# Substitutions in a nanobody against a HicA family toxin

The starting design is a 125-residue nanobody that rests on two strands, the neighbouring loops and a helix of its target, a type II toxin-antitoxin system HicA family toxin from Campylobacter concisus.

Target sequence: MPYEDRVDKLVKKIRKSIKNVRFDDLKKILEAIGYDCIKRNTGSHHTFRKEGHLPLVIPKANPVNPAYVRIVLEVYDNHTSL

Starting nanobody: QVQLVESGGGSVQAGGSLRLSCAASGNLSKWEVLGWFRQGPGKEREGVASIEIGGGTTYYTDSVKGRFTISQDNAKNTIYLQMNSLKPEDTAMYFCAGYLRYPDDDGDEGVELYWGRGTQVTVSS

The two are predicted to dock like this:
């Protein structure tokens, strides 16, 4: 399955409503654009890393705080500008 | 107002060392991550090193591993980049950047990306 079809659907859905976004949806978007989830802990935060980029520290919550949804959308929008 | 202020840039011969500082406004504990980026002549800006505040986990781009070290000093609200064995290709404007959490009692908690103005590092052969 192409990245574009799956990610495009998730991103379009999230842009329409950022208040009820699941953590796993953000994780799928970030992984599709080259981030690895390299840290999981029993606490509240997961770290996403991509070489050459600032790591993103995102609380695992359902729903995710919209502030982090906006960050992921911005990162997604800029990912083609390597 | 939120500020990231870099210092410690300068000129040095290849093989030399420099230490960059980034003074962050407020307590470092409010920052989720801080890091260093650089932009060389005719190149895109790239991440160099970063540190997760609180846990202390560090990340480096491959070209600087073993030569550069990022660290934090909570008492001074400052992160550092110790740059050893400098090469001409390390010549760049170096920027501090990070994600800051802030409470907004009139709304949701915010998280925003902030950038410093940069400090120049020049490595001559």
């Amino acid at each position: 399955m192409p990245y574009e079809d799956r990610v495009d659907k998730l991103v379009k859905k999230i842009r329409k409503s950022i208040k009820n976004v699941r953590f796993d949806d953000l994780k799928k978007i970030l992984e599709a654009i080259g981030y690895d989830c390299i840290k999981r802990n029993t606490g509240s935060h997961h770290t996403f890393r991509k070489e050459g980029h600032l790591p993103l520290v995102i609380p695992k919550a359902n729903p995710v705080n919209p502030a982090y949804v906006r960050i992921v959308l911005e990162v997604y929008d800029n990912h083609t500008s390597l | 107002q939120v500020q990231l202020v870099e210092s410690g840039g300068g000129s040095v011969q290849a093989g030399g060392s420099l230490r960059l500082s980034c003074a962050a406004s407020g307590n470092l504990s409010k920052w989720e991550v801080l890091g260093w980026f650089r932009q060389g002549p005719g190149k895109e800006r790239e991440g160099v090193a970063s540190i997760e505040i609180g846990g202390g986990t560090t990340y480096y781009t491959d070209s600087v591993k073993g030569r550069f070290t990022i660290s934090q000093d909570n008492a001074k609200n400052t992160i550092y980049l110790q740059m050893n064995s400098l090469k001409p290709e390390d010549t760049a404007m170096y920027f501090c950047a990070g994600y800051l959490r802030y409470p907004d009692d009139d709304g949701d908690e915010g998280v925003e990306l902030y950038w410093g103005r940069g400090t120049q590092v020049t490595v001559s052969s």

Numbering runs sequentially along each chain, without an antibody scheme. All structures and outcomes here are computed predictions that no experiment has verified.

The nanobody's framework meets the target loop around E51 and G52. CDR2 lies over the strands bearing target T47, R49 and V57, CDR1 reaches target P55 and Y68, and CDR3 spans target L54, L56 and the helix carrying A67 and I71.

Each candidate is compared with its parent, the best design so far, and replaces it only by coming out ahead. Substitutions are always in the nanobody.

## T57K + E109S

What happens when two peripheral residues change? T57 in CDR2 grazes target K39, and E109 in CDR3 brushes target N65 and A67.

The predicted effect is strongly negative, and the candidate has no reliable placement. A lysine near target K39 could be repelled, but the two substitutions cannot be judged separately.

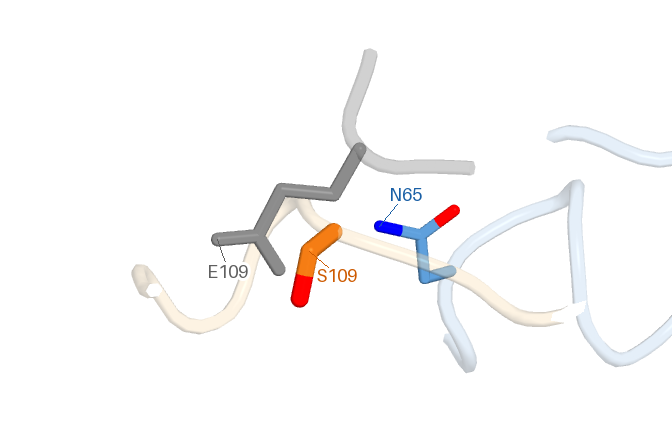
E109S beside target N65, with the old side chain gray, the new one orange and target residues blue, as in the other close-ups. In every panel, a dashed line is a polar contact in that particular model; a bond that most other predictions lack is treated as absent in the text.

## Y99G + D108M

How does CDR3 fare with a glycine and a methionine? Y99 rests against target L54, L56 and I71, while D108 has no lasting contact.

This candidate comes out far behind in the prediction, its position uncertain. Glycine probably leaves that hydrophobic patch uncovered and loosens the loop, though D108M may contribute.

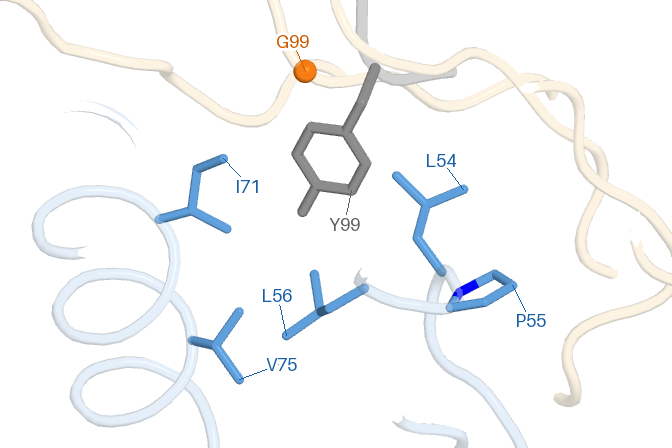
Y99G with target L54, P55, L56, I71 and V75.

## Y99A + L113P

What about alanine in place of the same tyrosine, together with proline for L113, a CDR3 residue that skims target L54?

The pair is expected to reduce affinity sharply, and no dependable complex emerges. A methyl group covers much less than a ring, and proline restricts the backbone, so either could be responsible.

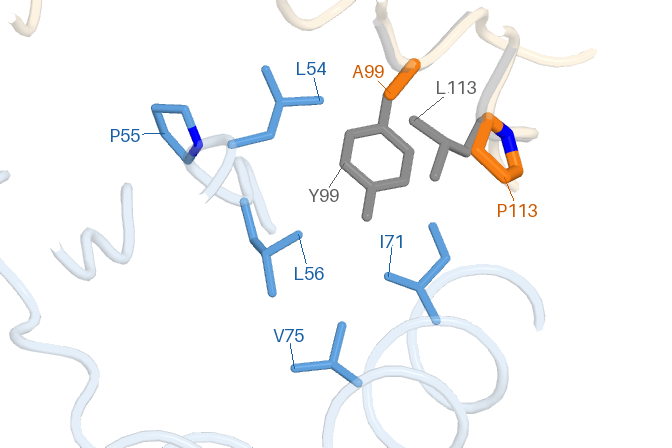
Y99A + L113P, laid onto the parent's pose, with target L54, P55, L56, I71 and V75.

## Y99W

Does a larger ring suit the spot where Y99 meets target L54, L56 and I71?

Tryptophan falls far behind in the prediction, with no settled binding position. This substitution stands alone, so the loss belongs to position 99. The site seems to need a particular fit that a bulky, hydrophobic ring does not automatically provide.

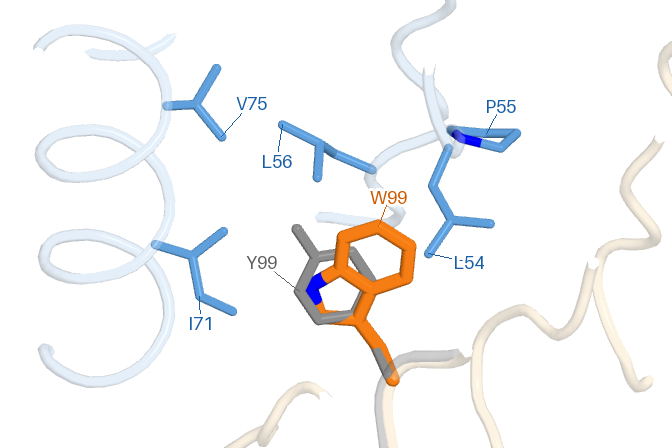
Y99W, laid onto the parent's pose, with target L54, P55, L56, I71 and V75.

## L34M

Does a more flexible side chain matter at L34, a CDR1 residue in faint contact with target L54?

The predicted effect is neutral, and the parent stays. Methionine makes the same faint contact, plausibly because it resembles leucine in size and hydrophobicity.

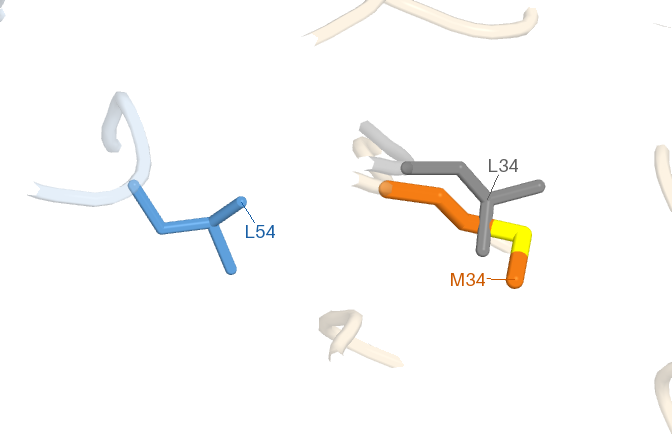
L34M near target L54.

## V33S

What does a hydroxyl do in place of V33, which leans on target P55 from CDR1?

It is expected to reduce affinity considerably. S33 stays against P55 and hydrogen bonds to its backbone, but the nanobody's Y60 loses its backbone hydrogen bond to target R49. In this parent, the new bond may come at the price of a poorer fit nearby.

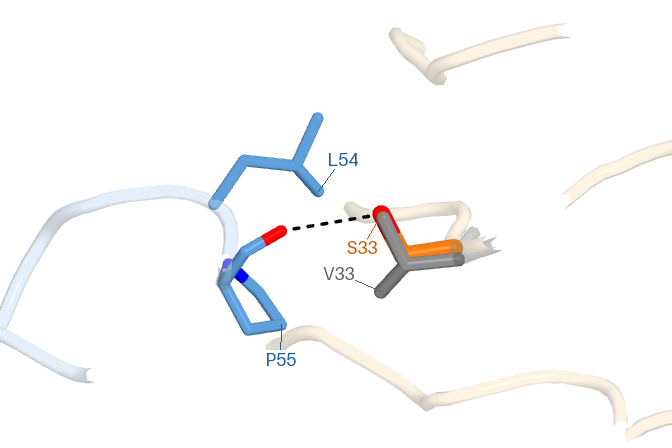
V33S with target L54 and P55.

## E52N + E109D

How do shorter polar residues compare with two glutamates? E52 in CDR2 forms a salt bridge with target K39, hydrogen bonds to target T47, and lies against T47 and V57. E109 lightly contacts target N65 and A67.

The prediction puts this candidate far behind and cannot place it with confidence. Asparagine gives up the charge and offers target V57 little nonpolar surface, a possible cause that cannot be separated from E109D.

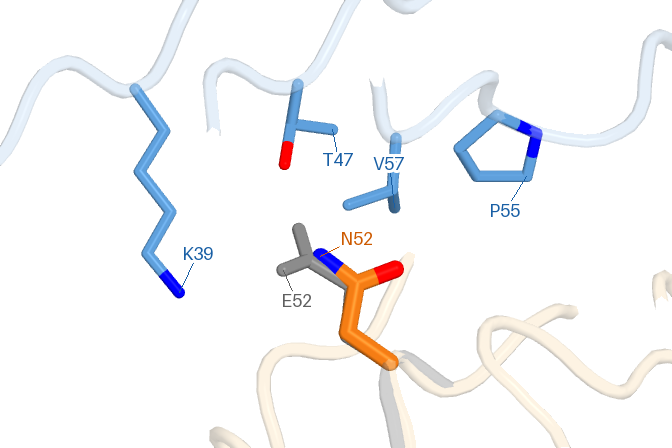
E52N, laid onto the parent's pose, with target K39, T47, P55 and V57.

## V33I + S50N

Is there room for more bulk around target P55, which both V33 and CDR2's S50 touch?

The predicted effect is large and negative. I33 reaches target L54 as well as P55, and N50 hydrogen bonds to target R49. Nanobody E52 gains a salt bridge to R49, and Y59 a hydrogen bond to target E51.

However, Y59 leaves P55, and nanobody Y60 and D62 lose their backbone hydrogen bonds to R49 and E51. The larger pair appears to displace existing contacts worth more than the new ones.

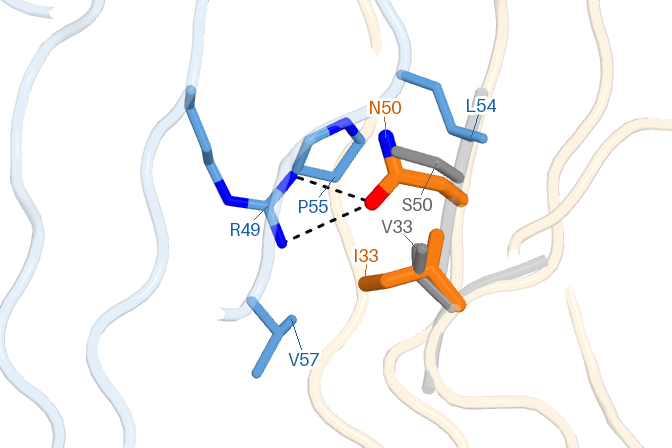
V33I + S50N with target R49, L54, P55 and V57.

## E52D + E109H

What if E52, the partner of target K39, shortens but keeps its charge, while E109 near target N65 becomes histidine?

A steep reduction in affinity is expected, and the model finds no convincing arrangement. Aspartate may fit poorly beside target T47 and V57, or histidine may be at fault. Keeping the negative charge at 52 is not enough in this pair.

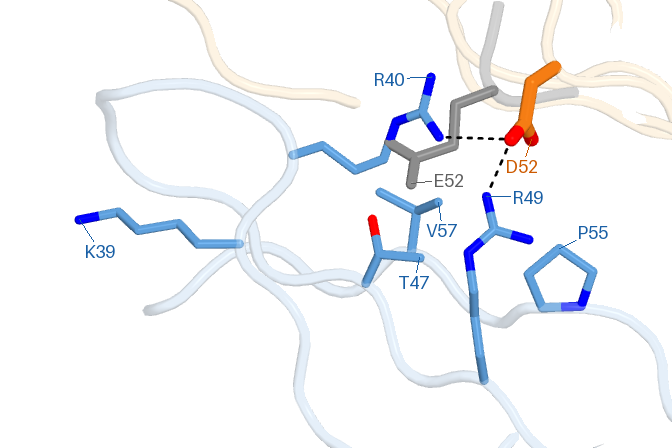
E52D with target K39, R40, T47, R49, P55 and V57.

## L34V + Y99V

Can valines stand in for L34, at the fringe of target L54, and Y99, against target L54, L56 and I71?

They come out far behind in the prediction, without a trustworthy pose. Valine is hydrophobic but probably too short to span the tyrosine's patch. The share due to L34V is unknown.

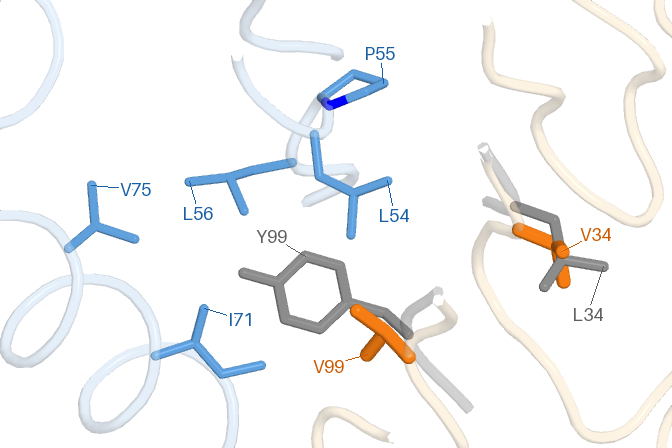
L34V + Y99V with target L54, P55, L56, I71 and V75.

## A97Q

What follows when A97, at the base of CDR3 and only just touching target L54, becomes a longer polar residue?

The predicted effect is heavily negative. The nanobody adopts a different pose, in which Q97 has no consistent target contact. Glutamine may need more room than the original arrangement allows.

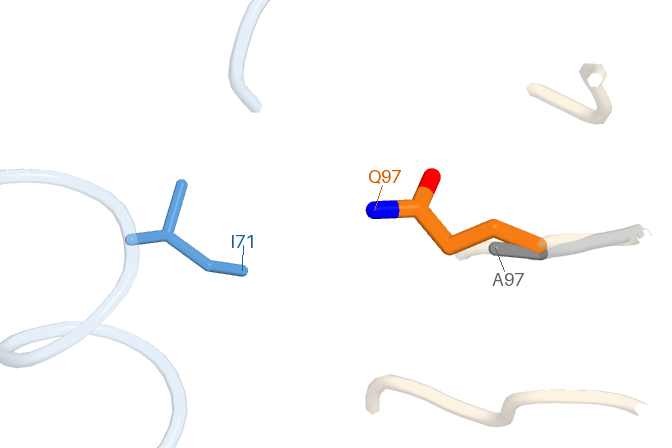
A97Q with target I71, the old binder laid onto the new pose.

## Y99L + G110Q

How does leucine do on Y99's patch of target L54, L56 and I71, with glutamine replacing G110, which grazes target A67?

The candidate lands far behind in the prediction. L99 only skims the patch and target P55, Q110 brushes target A67 and R70, and nanobody V111 loses its contact with I71. CDR3 seems less snugly seated, though either substitution could contribute.

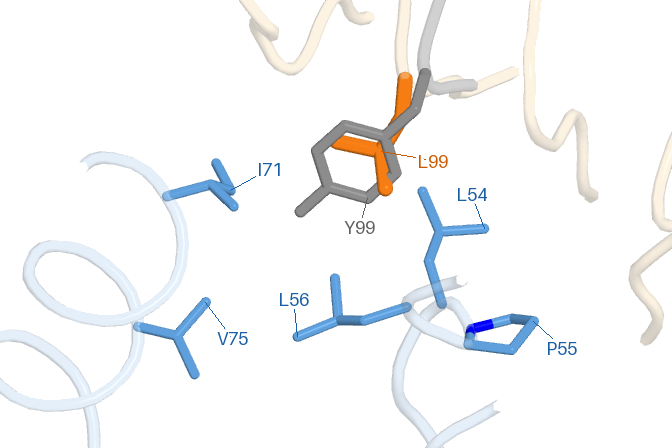
Y99L with target L54, P55, L56, I71 and V75.

## E52V + G110R

What comes of replacing E52, with its bonds to target K39 and T47, by valine, and G110, beside target A67, by arginine?

This pair comes out ahead in the prediction and becomes the parent. V52 gives up both polar bonds but stays against target V57, and nanobody Y59 now also contacts T47. R110 sits near the like-charged target R70.

A compact nonpolar residue may suit V57 and let Y59 settle onto the strand. Neither substitution is tested alone, so the credit stays with the pair.

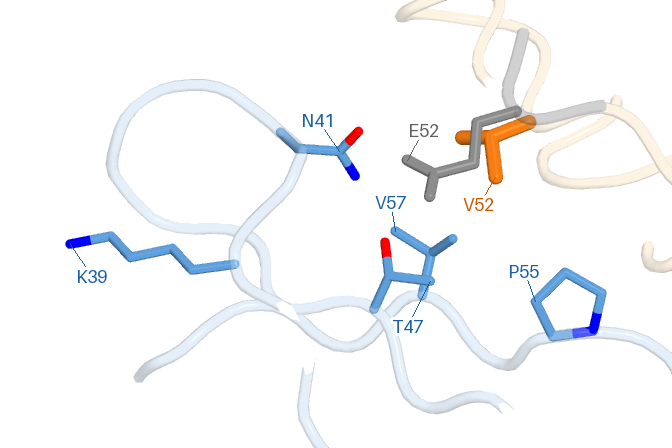
E52V with target K39, N41, T47, P55 and V57.

## R110L

What if the new parent's R110, close to the positive charge of target R70, becomes an uncharged leucine?

The predicted effect is negative, so arginine stays. L110 makes only glancing contact with target A67 and R70. The contacts do not explain the loss, since removing a like charge would ordinarily help.

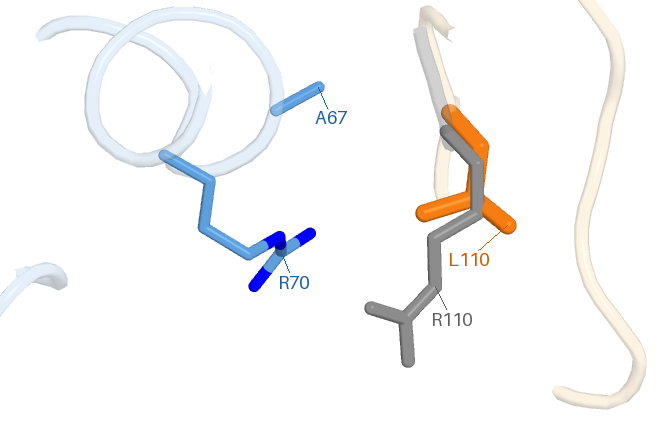
R110L with target A67 and R70.

## E109L

How does leucine compare with E109, which in this parent hydrogen bonds to target N65?

It is expected to enhance affinity, and this candidate becomes the parent. L109 lies against target N65, A67 and Y68, where a loop runs into the helix. Covering the alanine and the aromatic ring with a nonpolar side chain probably outweighs the lost hydrogen bond. This substitution stands alone, so it earns the credit.

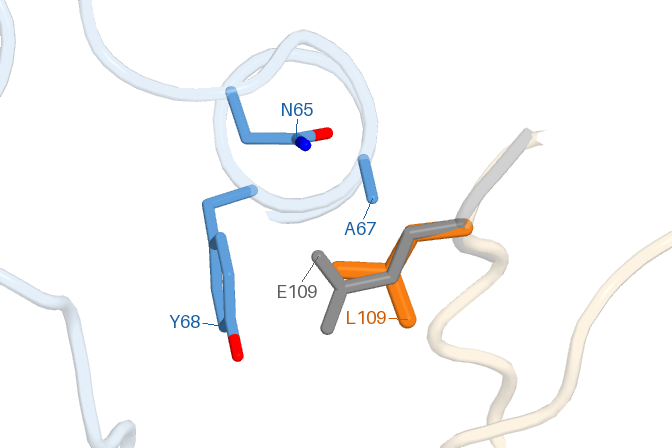
E109L with target N65, A67 and Y68.

## L34M

Does methionine behave differently in the current parent, where L34 still only grazes target L54?

The prediction is essentially unchanged, and leucine is retained. M34 is just as marginal to the interface, which likely explains the tie.

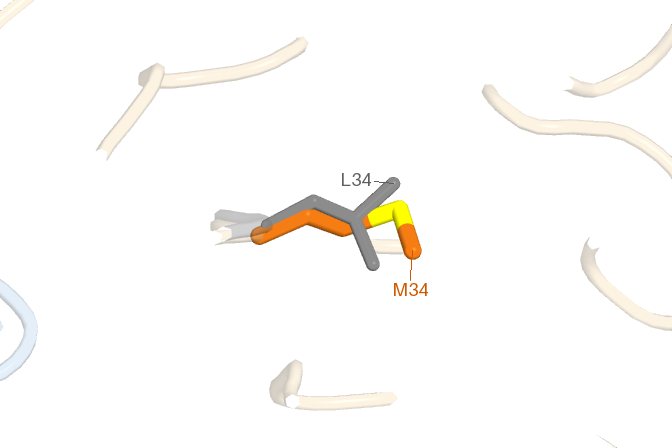
L34M, with no target residue close enough to be drawn.

## V33S + P103Y

What does serine do now that V33 contacts both target L54 and P55, when paired with tyrosine at P103, a CDR3 position with no regular target contact?

The candidate comes out about level in the prediction, leaving the parent in place. S33 keeps P55 and hydrogen bonds to its backbone but lets go of L54. Y103 finds no steady partner, while nanobody T57 gains a hydrogen bond to target R40.

Unlike before, Y60 keeps its bond to target R49. That may be why serine is tolerated here, whether through the changed parent or through P103Y.

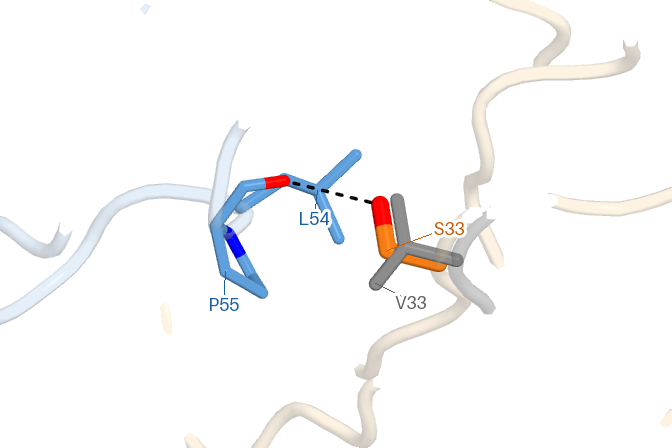
V33S with target L54 and P55.

## The final design: E52V + E109L + G110R

The best design carries these three substitutions. It comes out ahead of the start in the prediction, with a confidently modelled interface.

Final nanobody: QVQLVESGGGSVQAGGSLRLSCAASGNLSKWEVLGWFRQGPGKEREGVASIVIGGGTTYYTDSVKGRFTISQDNAKNTIYLQMNSLKPEDTAMYFCAGYLRYPDDDGDLRVELYWGRGTQVTVSS

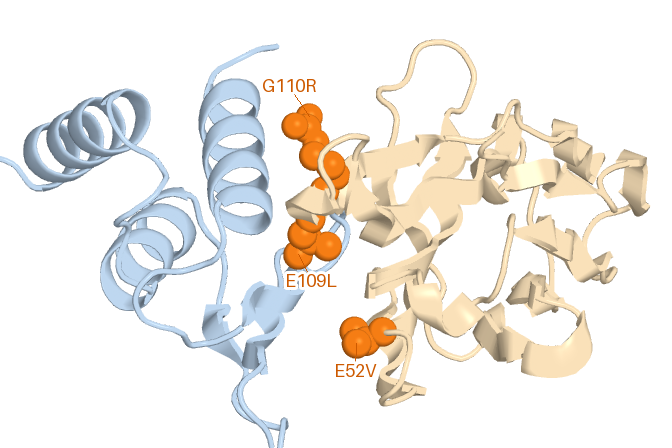
The final complex, with the target pale blue, the binder pale orange and the side chains that differ from the start as orange spheres.

## What this target wants from a binder

The predictions favor well-fitted hydrophobic contacts. Nanobody Y99 covers target L54, L56 and I71, and every candidate that replaces it falls far behind, although only tryptophan is tested alone. Along the helix, they favor leucine at 109 against target N65, A67 and Y68, beside the nanobody's V111 and its E32, which hydrogen bonds to Y68.

On the strands, the favored design has nanobody V52 against target V57 and Y59 across target I38, T47, R49 and P55, with no need for the salt bridge to K39. Valine at 52 is supported only together with arginine at 110, which beats leucine despite nearby target R70.

The predictions also favor keeping nanobody V33 and S50 compact around target P55, and preserving the framework hydrogen bonds from G47, Y60, T61 and D62 to target G52, R49 and E51. Position 34 accepts leucine or methionine. They argue against glutamine at 97, against enlarging 33 and 50 together, and against new polar contacts that cost existing backbone hydrogen bonds.